Residue replacements in a nanobody against a Lysobacter DUF7674 family protein

The target was a DUF7674 family protein from Lysobacter: MNYDQAAMELASRVRRRFPEEASRTDLWLEERGSADLPQSGYLWIEAFAGRVTDAVRDRRSANVIELTGFFAVEYREGSAAVQHIIDVAFAENILFGIDADARRWAWPHIATAIRQLYAGIWGVPRP

The starting binder was a nanobody (VHH): QVQLQESGGGLVQPGGSLRLSCAASGTIFSVSQLGWYRQAPGKERELVASIKFDGGTAYAESVEGRFTISRDNVKNTLYLQMNSLKPEDTAMYYCRDKFDDSWGQGTQVTVSS

Here is the predicted structure of the unmutated complex.
Amino acid sequence: MNYDQAAMELASRVRRRFPEEASRTDLWLEERGSADLPQSGYLWIEAFAGRVTDAVRDRRSANVIELTGFFAVEYREGSAAVQHIIDVAFAENILFGIDADARRWAWPHIATAIRQLYAGIWGVPRP
Amino acid sequence: QVQLQESGGGLVQPGGSLRLSCAASGTIFSVSQLGWYRQAPGKERELVASIKFDGGTAYAESVEGRFTISRDNVKNTLYLQMNSLKPEDTAMYYCRDKFDDSWGQGTQVTVSS
Repeated sequence: MNYDQAAMELASRVRRRFPEEASRTDLWLEERGSADLPQSGYLWIEAFAGRVTDAVRDRRSANVIELTGFFAVEYREGSAAVQHIIDVAFAENILFGIDADARRWAWPHIATAIRQLYAGIWGVPRP
Repeated sequence: QVQLQESGGGLVQPGGSLRLSCAASGTIFSVSQLGWYRQAPGKERELVASIKFDGGTAYAESVEGRFTISRDNVKNTLYLQMNSLKPEDTAMYYCRDKFDDSWGQGTQVTVSS
């Protein structure tokens, strides 16, 4: 099954809700050569998870809460396809490359549904 | 339509090494959409290693320090270098396209004395 349409539709909803973060995501991808690749909703959502990573690095708790909260609602209300994309593209990647202290700080600010997905992939961040 | 072909599995003694390859053909957006998974007998499939579009890597705790994921974007190929193999690493190893939720046929790795 190809989930790309669901990912593209999810990306459209994310762009409408978070236009500044979406623009930064577009730029991030463009700087890394995305213009030479076919469009991919999966790749875009994976890249967008980096906006959570940025907020964690900067200790911006309100952004972590708001971003992960949006995806938690999408997960709860979404189709199996949307749930799949949130799991493998977003939740897997929100703390990528973040040091242990930052992960511990972030954990209580991440929406519960997203924490559960992350923990199912990587485990609960160690103290 | 994406086709995934794993290779490189085999029988090896504890402490040995193997290098797995996953060649992707058809429409693929980026090798980073691929990941290495494994399934031991009687267990569910689990993520072993992934690599992001920007080259960042992540590993399951059970293999970190022993396995290395890498990619060749020109050949659309994903690799898994497995060192210091243990009997617990015995499993069918799969390449998965996370984008399409499709799986290769798998390559068997058996670690036994």

The site was largely helical, with the target's acidic Glu46 and Glu92 among hydrophobic residues such as Leu37, Tyr42, Leu43, Phe96 and Trp122. All three binder CDR loops reached it, as did framework residues Leu47 and Glu61. Numbering is sequential along each chain and follows no antibody scheme.

Every structure and binding effect here, however plausible, was computed rather than measured. Each round started from the best design so far, called the baseline, and all replacements were in the binder.

Round 1 made Arg96→Tyr in CDR3, where the arginine grazed target His84 and Val88. Predicted affinity decreased. The tyrosine grazed only His84, and binder Lys98 lost its backbone hydrogen bond to that residue, which may have outweighed new contacts from CDR1.

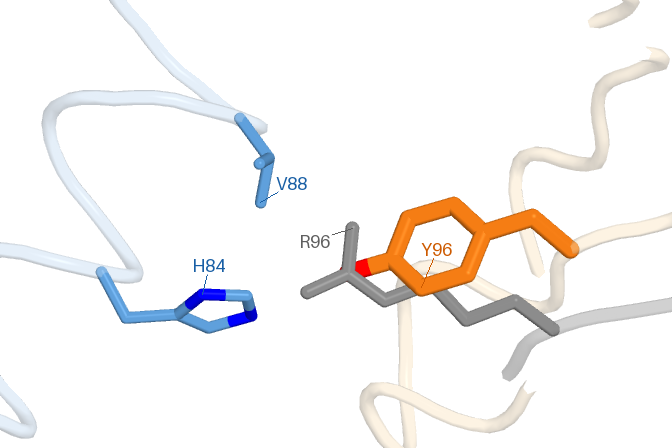
Arg96→Tyr beside target His84 and Val88, with the old side chain gray, the new one orange and target residues blue. These views use one predicted model apiece and draw its polar contacts as dashes; the discussion ignores those that don't recur across predictions.

Round 2 tried Phe29→Met in CDR1, replacing a ring that lay against target Pro38, Gln39 and Ser40. Predicted affinity was essentially unchanged, and phenylalanine stayed. Methionine packed only against Pro38, suggesting that the ring's wider coverage of this loop added little.

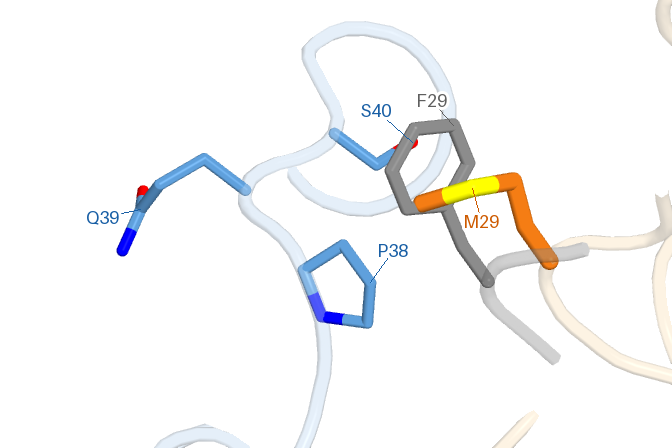
Phe29→Met with target Pro38, Gln39 and Ser40.

Round 3 combined Ser50→Asn and Phe53→Gln in CDR2 with Arg96→Tyr. Ser50 had hydrogen-bonded to target Glu92, while Phe53 sat among target Trp28, Leu29, Arg32, Leu37 and Leu43 and made a backbone hydrogen bond to Glu46. The design was far inferior by the score. No reliable complex emerged. A polar amide in that mostly greasy pocket was a plausible cause, but it was not tested alone.

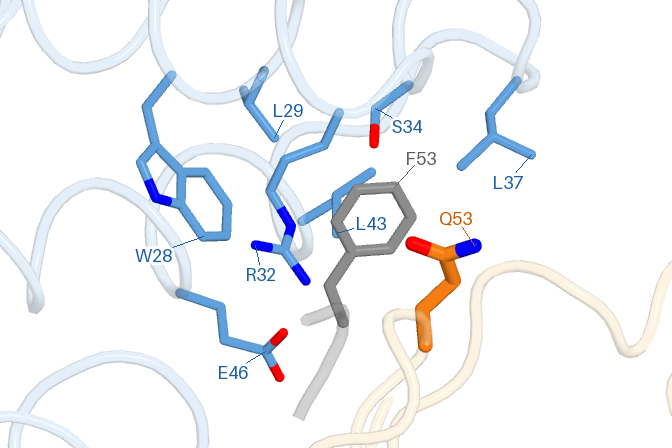
Phe53→Gln with target Trp28, Leu29, Leu37 and Leu43.

In round 4, Asp101→Gln changed a CDR3 residue resting on target Tyr3 and His84. Predicted affinity fell. Glutamine kept both contacts and hydrogen-bonded to His84, but binder Ser50 lost its bond to target Glu92, and binder Lys98 its backbone bond to His84. The new interactions apparently did not repay those losses.

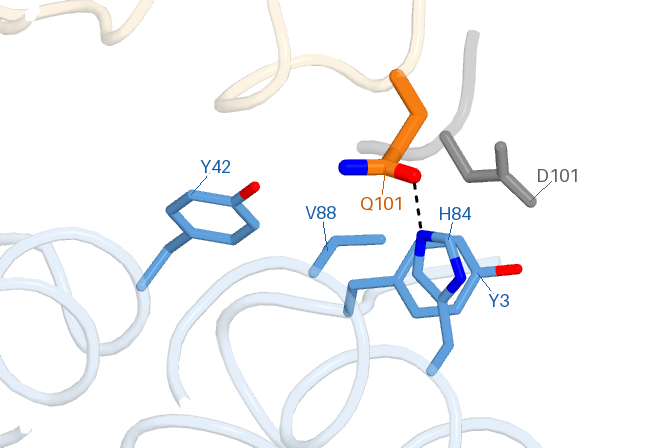
Asp101→Gln with target Tyr3 and His84.

Round 5 brought Ser32→Tyr, Phe99→Ser and Asp101→Phe. Ser32 in CDR1 had skimmed target Tyr42, Leu43 and Glu46, and Phe99 in CDR3 had lain against target Asp4 and Tyr42. The result was inferior by the score. Phe101 spread across target Tyr3, Tyr42, His84 and Val88, and Tyr32 reached target Ser40, but Ser99 no longer met Asp4 and binder Ser50 lost its hydrogen bond. Broader aromatic packing seemingly could not compensate.

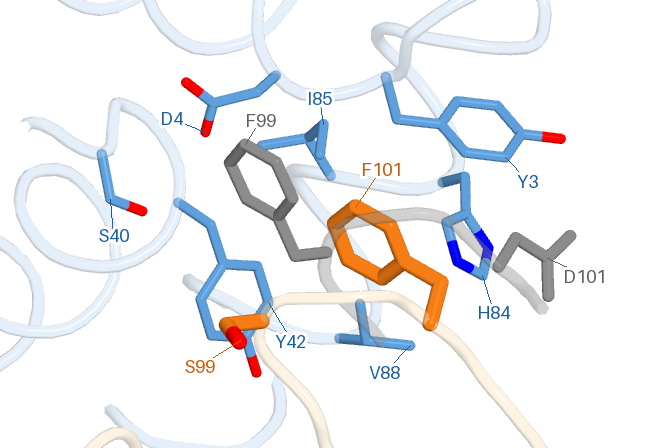
Asp101→Phe and Phe99→Ser with target Tyr3, Asp4, Tyr42 and His84.

Round 6 made Gly56→Lys and Thr57→Phe, at CDR2 positions that brushed target Phe96, along with Phe99→Tyr. Predicted affinity decreased sharply. The binder could not be placed with confidence, so there were no contacts to explain why, though losing a flexible glycine can strain a turn.

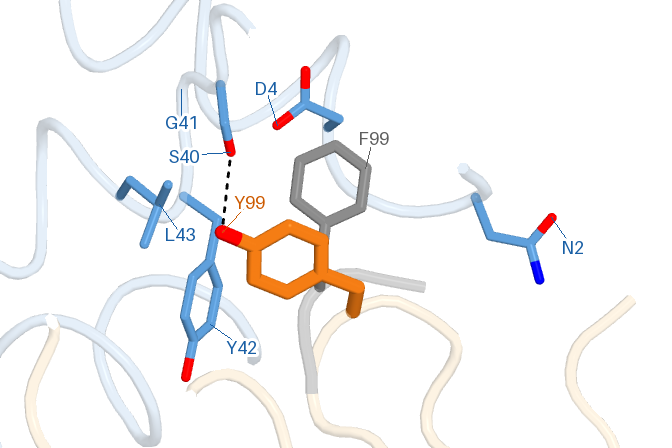
Phe99→Tyr with target Asp4, Ser40 and Tyr42.

Round 7 put leucines into CDR2 through Ser50→Leu, Phe53→Leu and Gly56→Leu, at positions facing target Glu92, the Trp28 pocket and Phe96, respectively. By the score this was far inferior. It yielded no dependable binding geometry. Leucine cannot supply the serine's hydrogen bond, which may have been part of the cost.

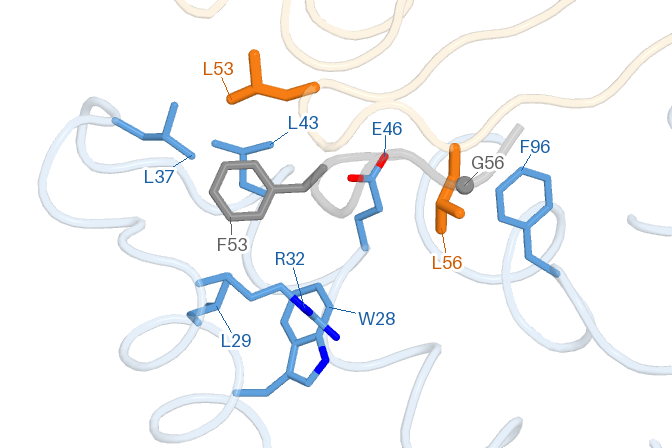
Phe53→Leu and Gly56→Leu with target Trp28, Leu43 and Phe96.

Round 8 took Phe53→Leu alone, in the same pocket. Predicted affinity held about level, and the baseline stayed. Leucine touched less of the pocket but kept target Trp28, Leu43 and the backbone bond to Glu46. A smaller hydrophobic residue thus seemed acceptable, pointing to the other replacements, or the combination, as the trouble in round 7.

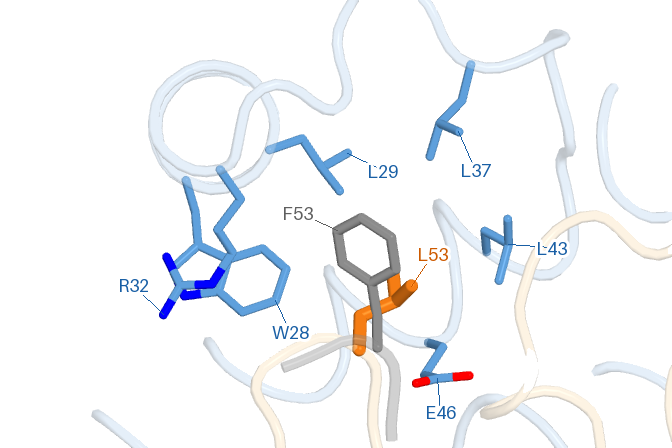
Phe53→Leu with target Trp28, Leu43 and Glu46.

Round 9 combined Ala58→Tyr, Tyr59→Ile and Asp101→Tyr. In CDR2, Ala58 had nestled against target Phe96 and Trp122, while Tyr59 just reached Trp122. A large decrease in predicted affinity followed, with no trustworthy pose. A tyrosine may not have fitted where a methyl group sat, although the replacements were not separated.

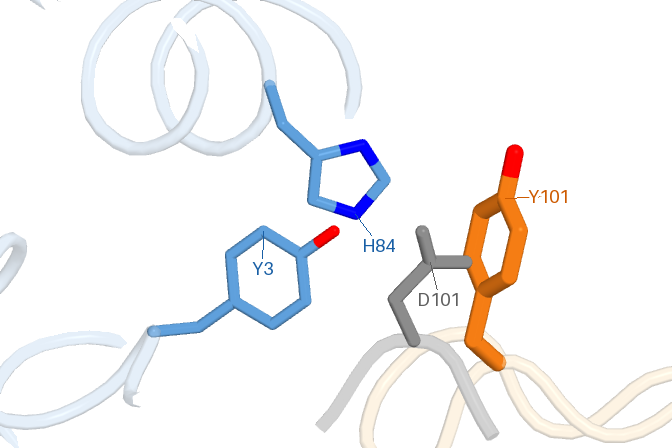
Asp101→Tyr with target Tyr3 and His84.

Round 10 tried Phe29→Ile, Ser50→Leu and Lys52→Gly. The old residues had met the target's Pro38 loop, Glu92 and Phe96, respectively. Predicted affinity dropped steeply, and the binder's placement became uncertain. Removing both the serine hydroxyl and the lysine's packing plausibly left CDR2 poorly anchored.

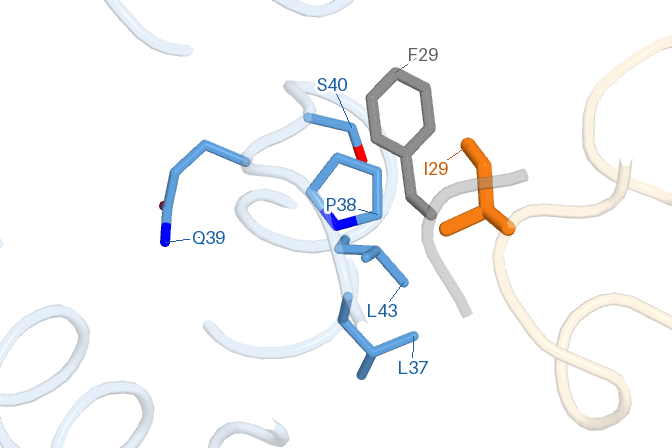
Phe29→Ile with target Pro38, Gln39 and Ser40.

Round 11 made Ser50→Thr, Phe53→Ser and Phe99→Tyr, at positions contacting target Glu92, the Trp28 pocket, and Asp4 with Tyr42. It proved inferior by the score. Thr50 leaned on target Trp122 instead of bonding to Glu92, and Ser53 hydrogen-bonded to target Glu46 but gave up the pocket packing. Tyr99 preserved the old contacts, so the CDR2 changes were the likelier cause.

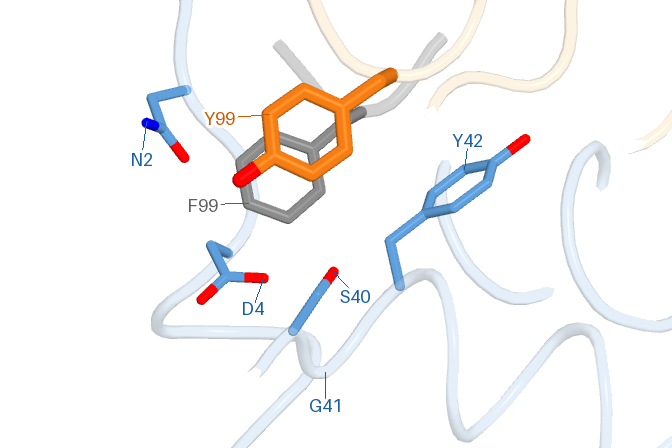
Phe99→Tyr with target Asn2, Asp4 and Tyr42.

Round 12 joined Ser32→Asp, where the serine lightly touched target Tyr42, Leu43 and Glu46, with Phe53→Tyr in the pocket and Phe99→Tyr. Predicted affinity decreased greatly, and no convincing complex formed. An added carboxylate near Glu46 could have been repelled, but the new tyrosine hydroxyls could not be ruled out.

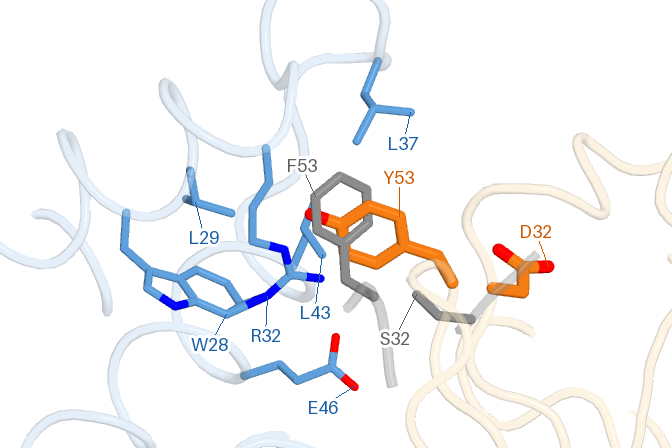
Phe53→Tyr and Ser32→Asp with target Trp28, Leu43 and Glu46.

Round 13 made Val31→Ile, Phe53→Trp and Phe99→Arg. Val31 in CDR1 had no consistent target contact, Phe53 occupied the pocket, and Phe99 rested on target Asp4 and Tyr42. Predicted affinity increased greatly, and all three replacements entered the baseline.

Ile31 now packed against target Leu37, Pro38 and Leu43, Trp53 kept the pocket contacts and backbone bond with a larger ring, and Arg99 lay against target Tyr42. Binder Gln33 also gained hydrogen bonds to target Tyr42 and the Val88 backbone. Isoleucine and tryptophan probably covered the leucine-rich patch more fully, and arginine may have suited the nearby acidic Asp4, but none could be credited individually.

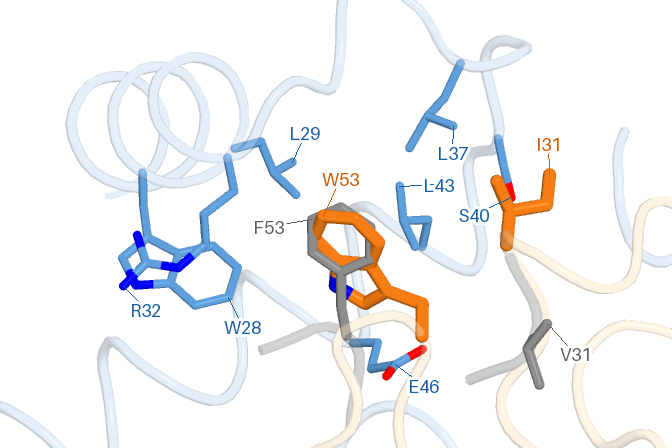
Phe53→Trp and Val31→Ile with target Trp28, Leu37 and Leu43.

Round 14 tested Asp100→His in CDR3, where the aspartate only brushed target Tyr3. The design was far inferior to the new baseline by the score. Histidine made the same faint contact, so nothing local explained this. The cost may have been indirect, as binder Gln33 lost its bond to target Val88 and binder Trp53 its backbone bond to target Glu46.

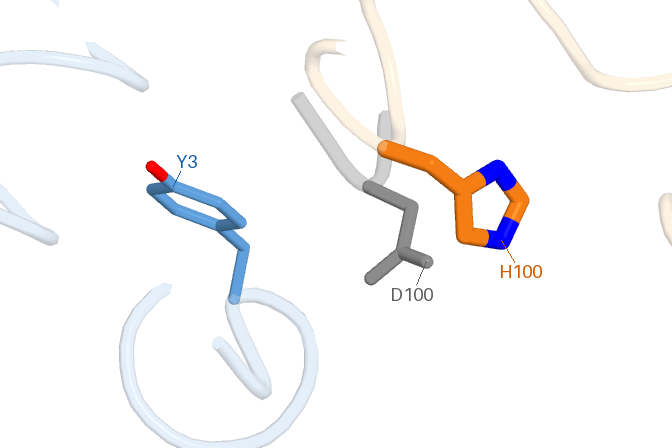
Asp100→His with target Tyr3.

Round 15 applied Arg96→Ile to the arginine grazing target His84 and Val88. Predicted affinity went down. Isoleucine made no lasting contact, and binder Gln33 traded a hydrogen bond with target Tyr42 for one with Glu92. Together with round 1, this suggested that Arg96 helped shape the binder's surface despite scarcely meeting the target.

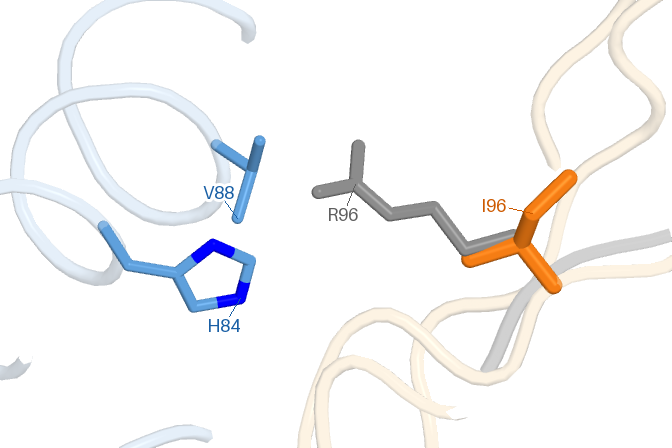
Arg96→Ile with target His84 and Val88.

Round 16 made Asp101→Asn. In this baseline the aspartate packed against target Tyr3 and His84 and hydrogen-bonded to Tyr3. The design was superior by the score and became the baseline. Asparagine made the same contacts, so they did not explain the gain. Shedding charge while keeping the shape may have helped, since glutamine, also neutral but longer, had fared worse on the earlier baseline.

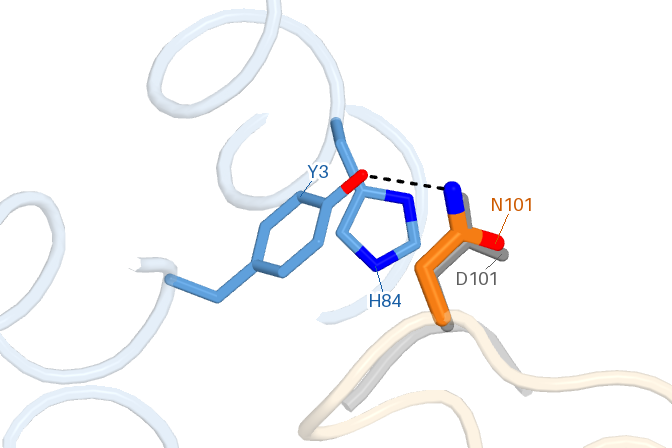
Asp101→Asn with target Tyr3 and His84.

In round 17, Lys52→Trp replaced a CDR2 lysine lying against target Glu46 and Phe96. Predicted affinity fell a long way. Tryptophan kept Phe96 and hydrogen-bonded to target Asn93, but no longer met Glu46. Binder Ile31 also lost target Leu43, and binder Gln33 its bond to target Val88. The bulky ring probably disturbed its neighbors, besides removing a positive charge near an acid.

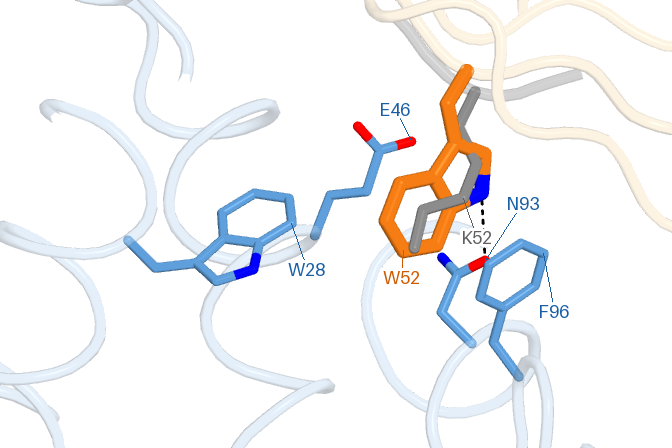
Lys52→Trp with target Glu46, Asn93 and Phe96.

Round 18 isolated Ser50→Leu, at the serine bonded to target Glu92. By the score it was far inferior. Leucine packed against target Trp122 instead, while binder Trp53 lost target Leu29 and its backbone bond to Glu46. A greasy contact was apparently a poor exchange for a small hydrogen-bond donor beside a carboxylate.

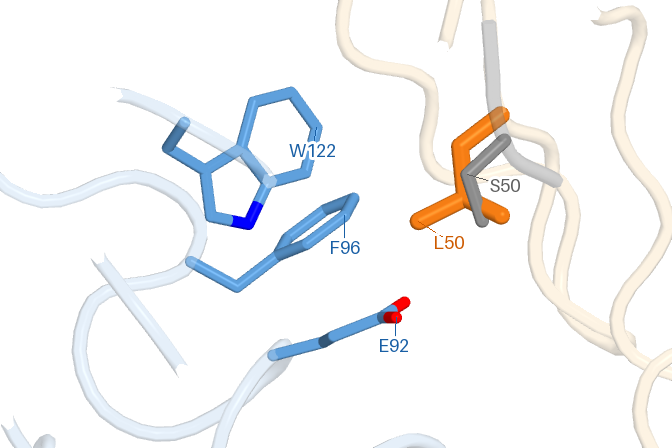
Ser50→Leu with target Glu92, Phe96 and Trp122.

Round 19 combined Ser50→Asp, Lys52→Arg and Thr57→Asn. The serine had bonded to target Glu92, the lysine had lain against Glu46 and Phe96, and the threonine had brushed Phe96. Predicted affinity decreased sharply. Arg52 formed a salt bridge with target Glu46, but Asp50 put negative charge beside Glu92, and binder Trp53 lost its backbone bond. Repulsion was a likely contributor.

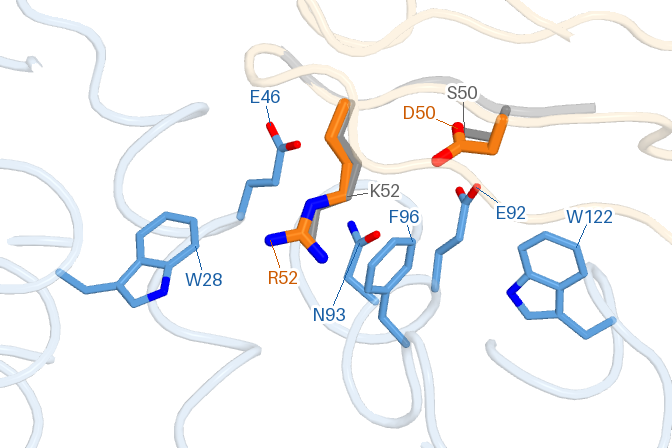
Lys52→Arg and Ser50→Asp with target Glu46, Glu92 and Phe96.

The best design came from round 16, carried Val31→Ile, Phe53→Trp, Phe99→Arg and Asp101→Asn, and had a confidently modelled interface with far higher predicted affinity than the start: QVQLQESGGGLVQPGGSLRLSCAASGTIFSISQLGWYRQAPGKERELVASIKWDGGTAYAESVEGRFTISRDNVKNTLYLQMNSLKPEDTAMYYCRDKRDNSWGQGTQVTVSS

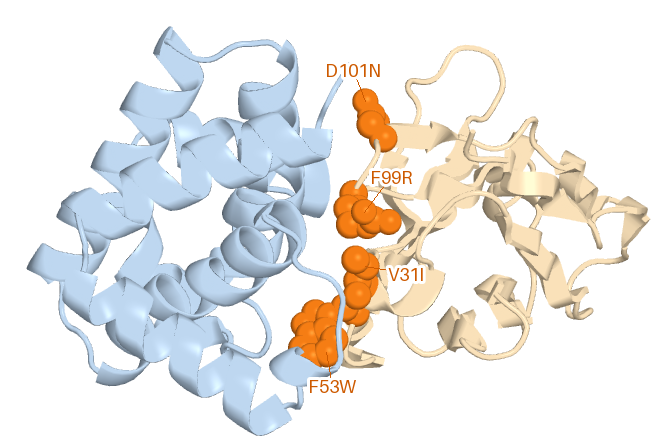
The final complex, with the target pale blue, the binder pale orange and side chains that differ from the start as orange spheres.

For this target, the predictions favored hydrophobic cover over its Leu37 and Leu43 patch, supplied by binder Ile31 and Trp53. These arrived together with Arg99, which in the final model packed against target Tyr42 and formed a salt bridge with Asp4. Leucine was tolerated at binder position 53, whereas every combination with glutamine, serine or tyrosine there lost ground.

They also favored an intact polar network. Binder Ser50 and Lys98 engaged target Glu92, binder Lys52 lay against target Glu46 and Phe96, and binder Gln33 bonded to target Tyr42, Asn93 and the Val88 backbone. A short neutral amide at binder position 101 suited target Tyr3 and His84. Binder Leu47 and Ala58 covered target Trp122, and binder Glu61 paired with target Arg126.

The predictions disfavored larger or acidic residues at binder position 50, tryptophan at 52, and the replacements tried at Arg96 and Asp100, peripheral as those looked. New contacts generally failed to raise predicted affinity when they came at the expense of existing hydrogen bonds to target Glu46, His84 or Glu92.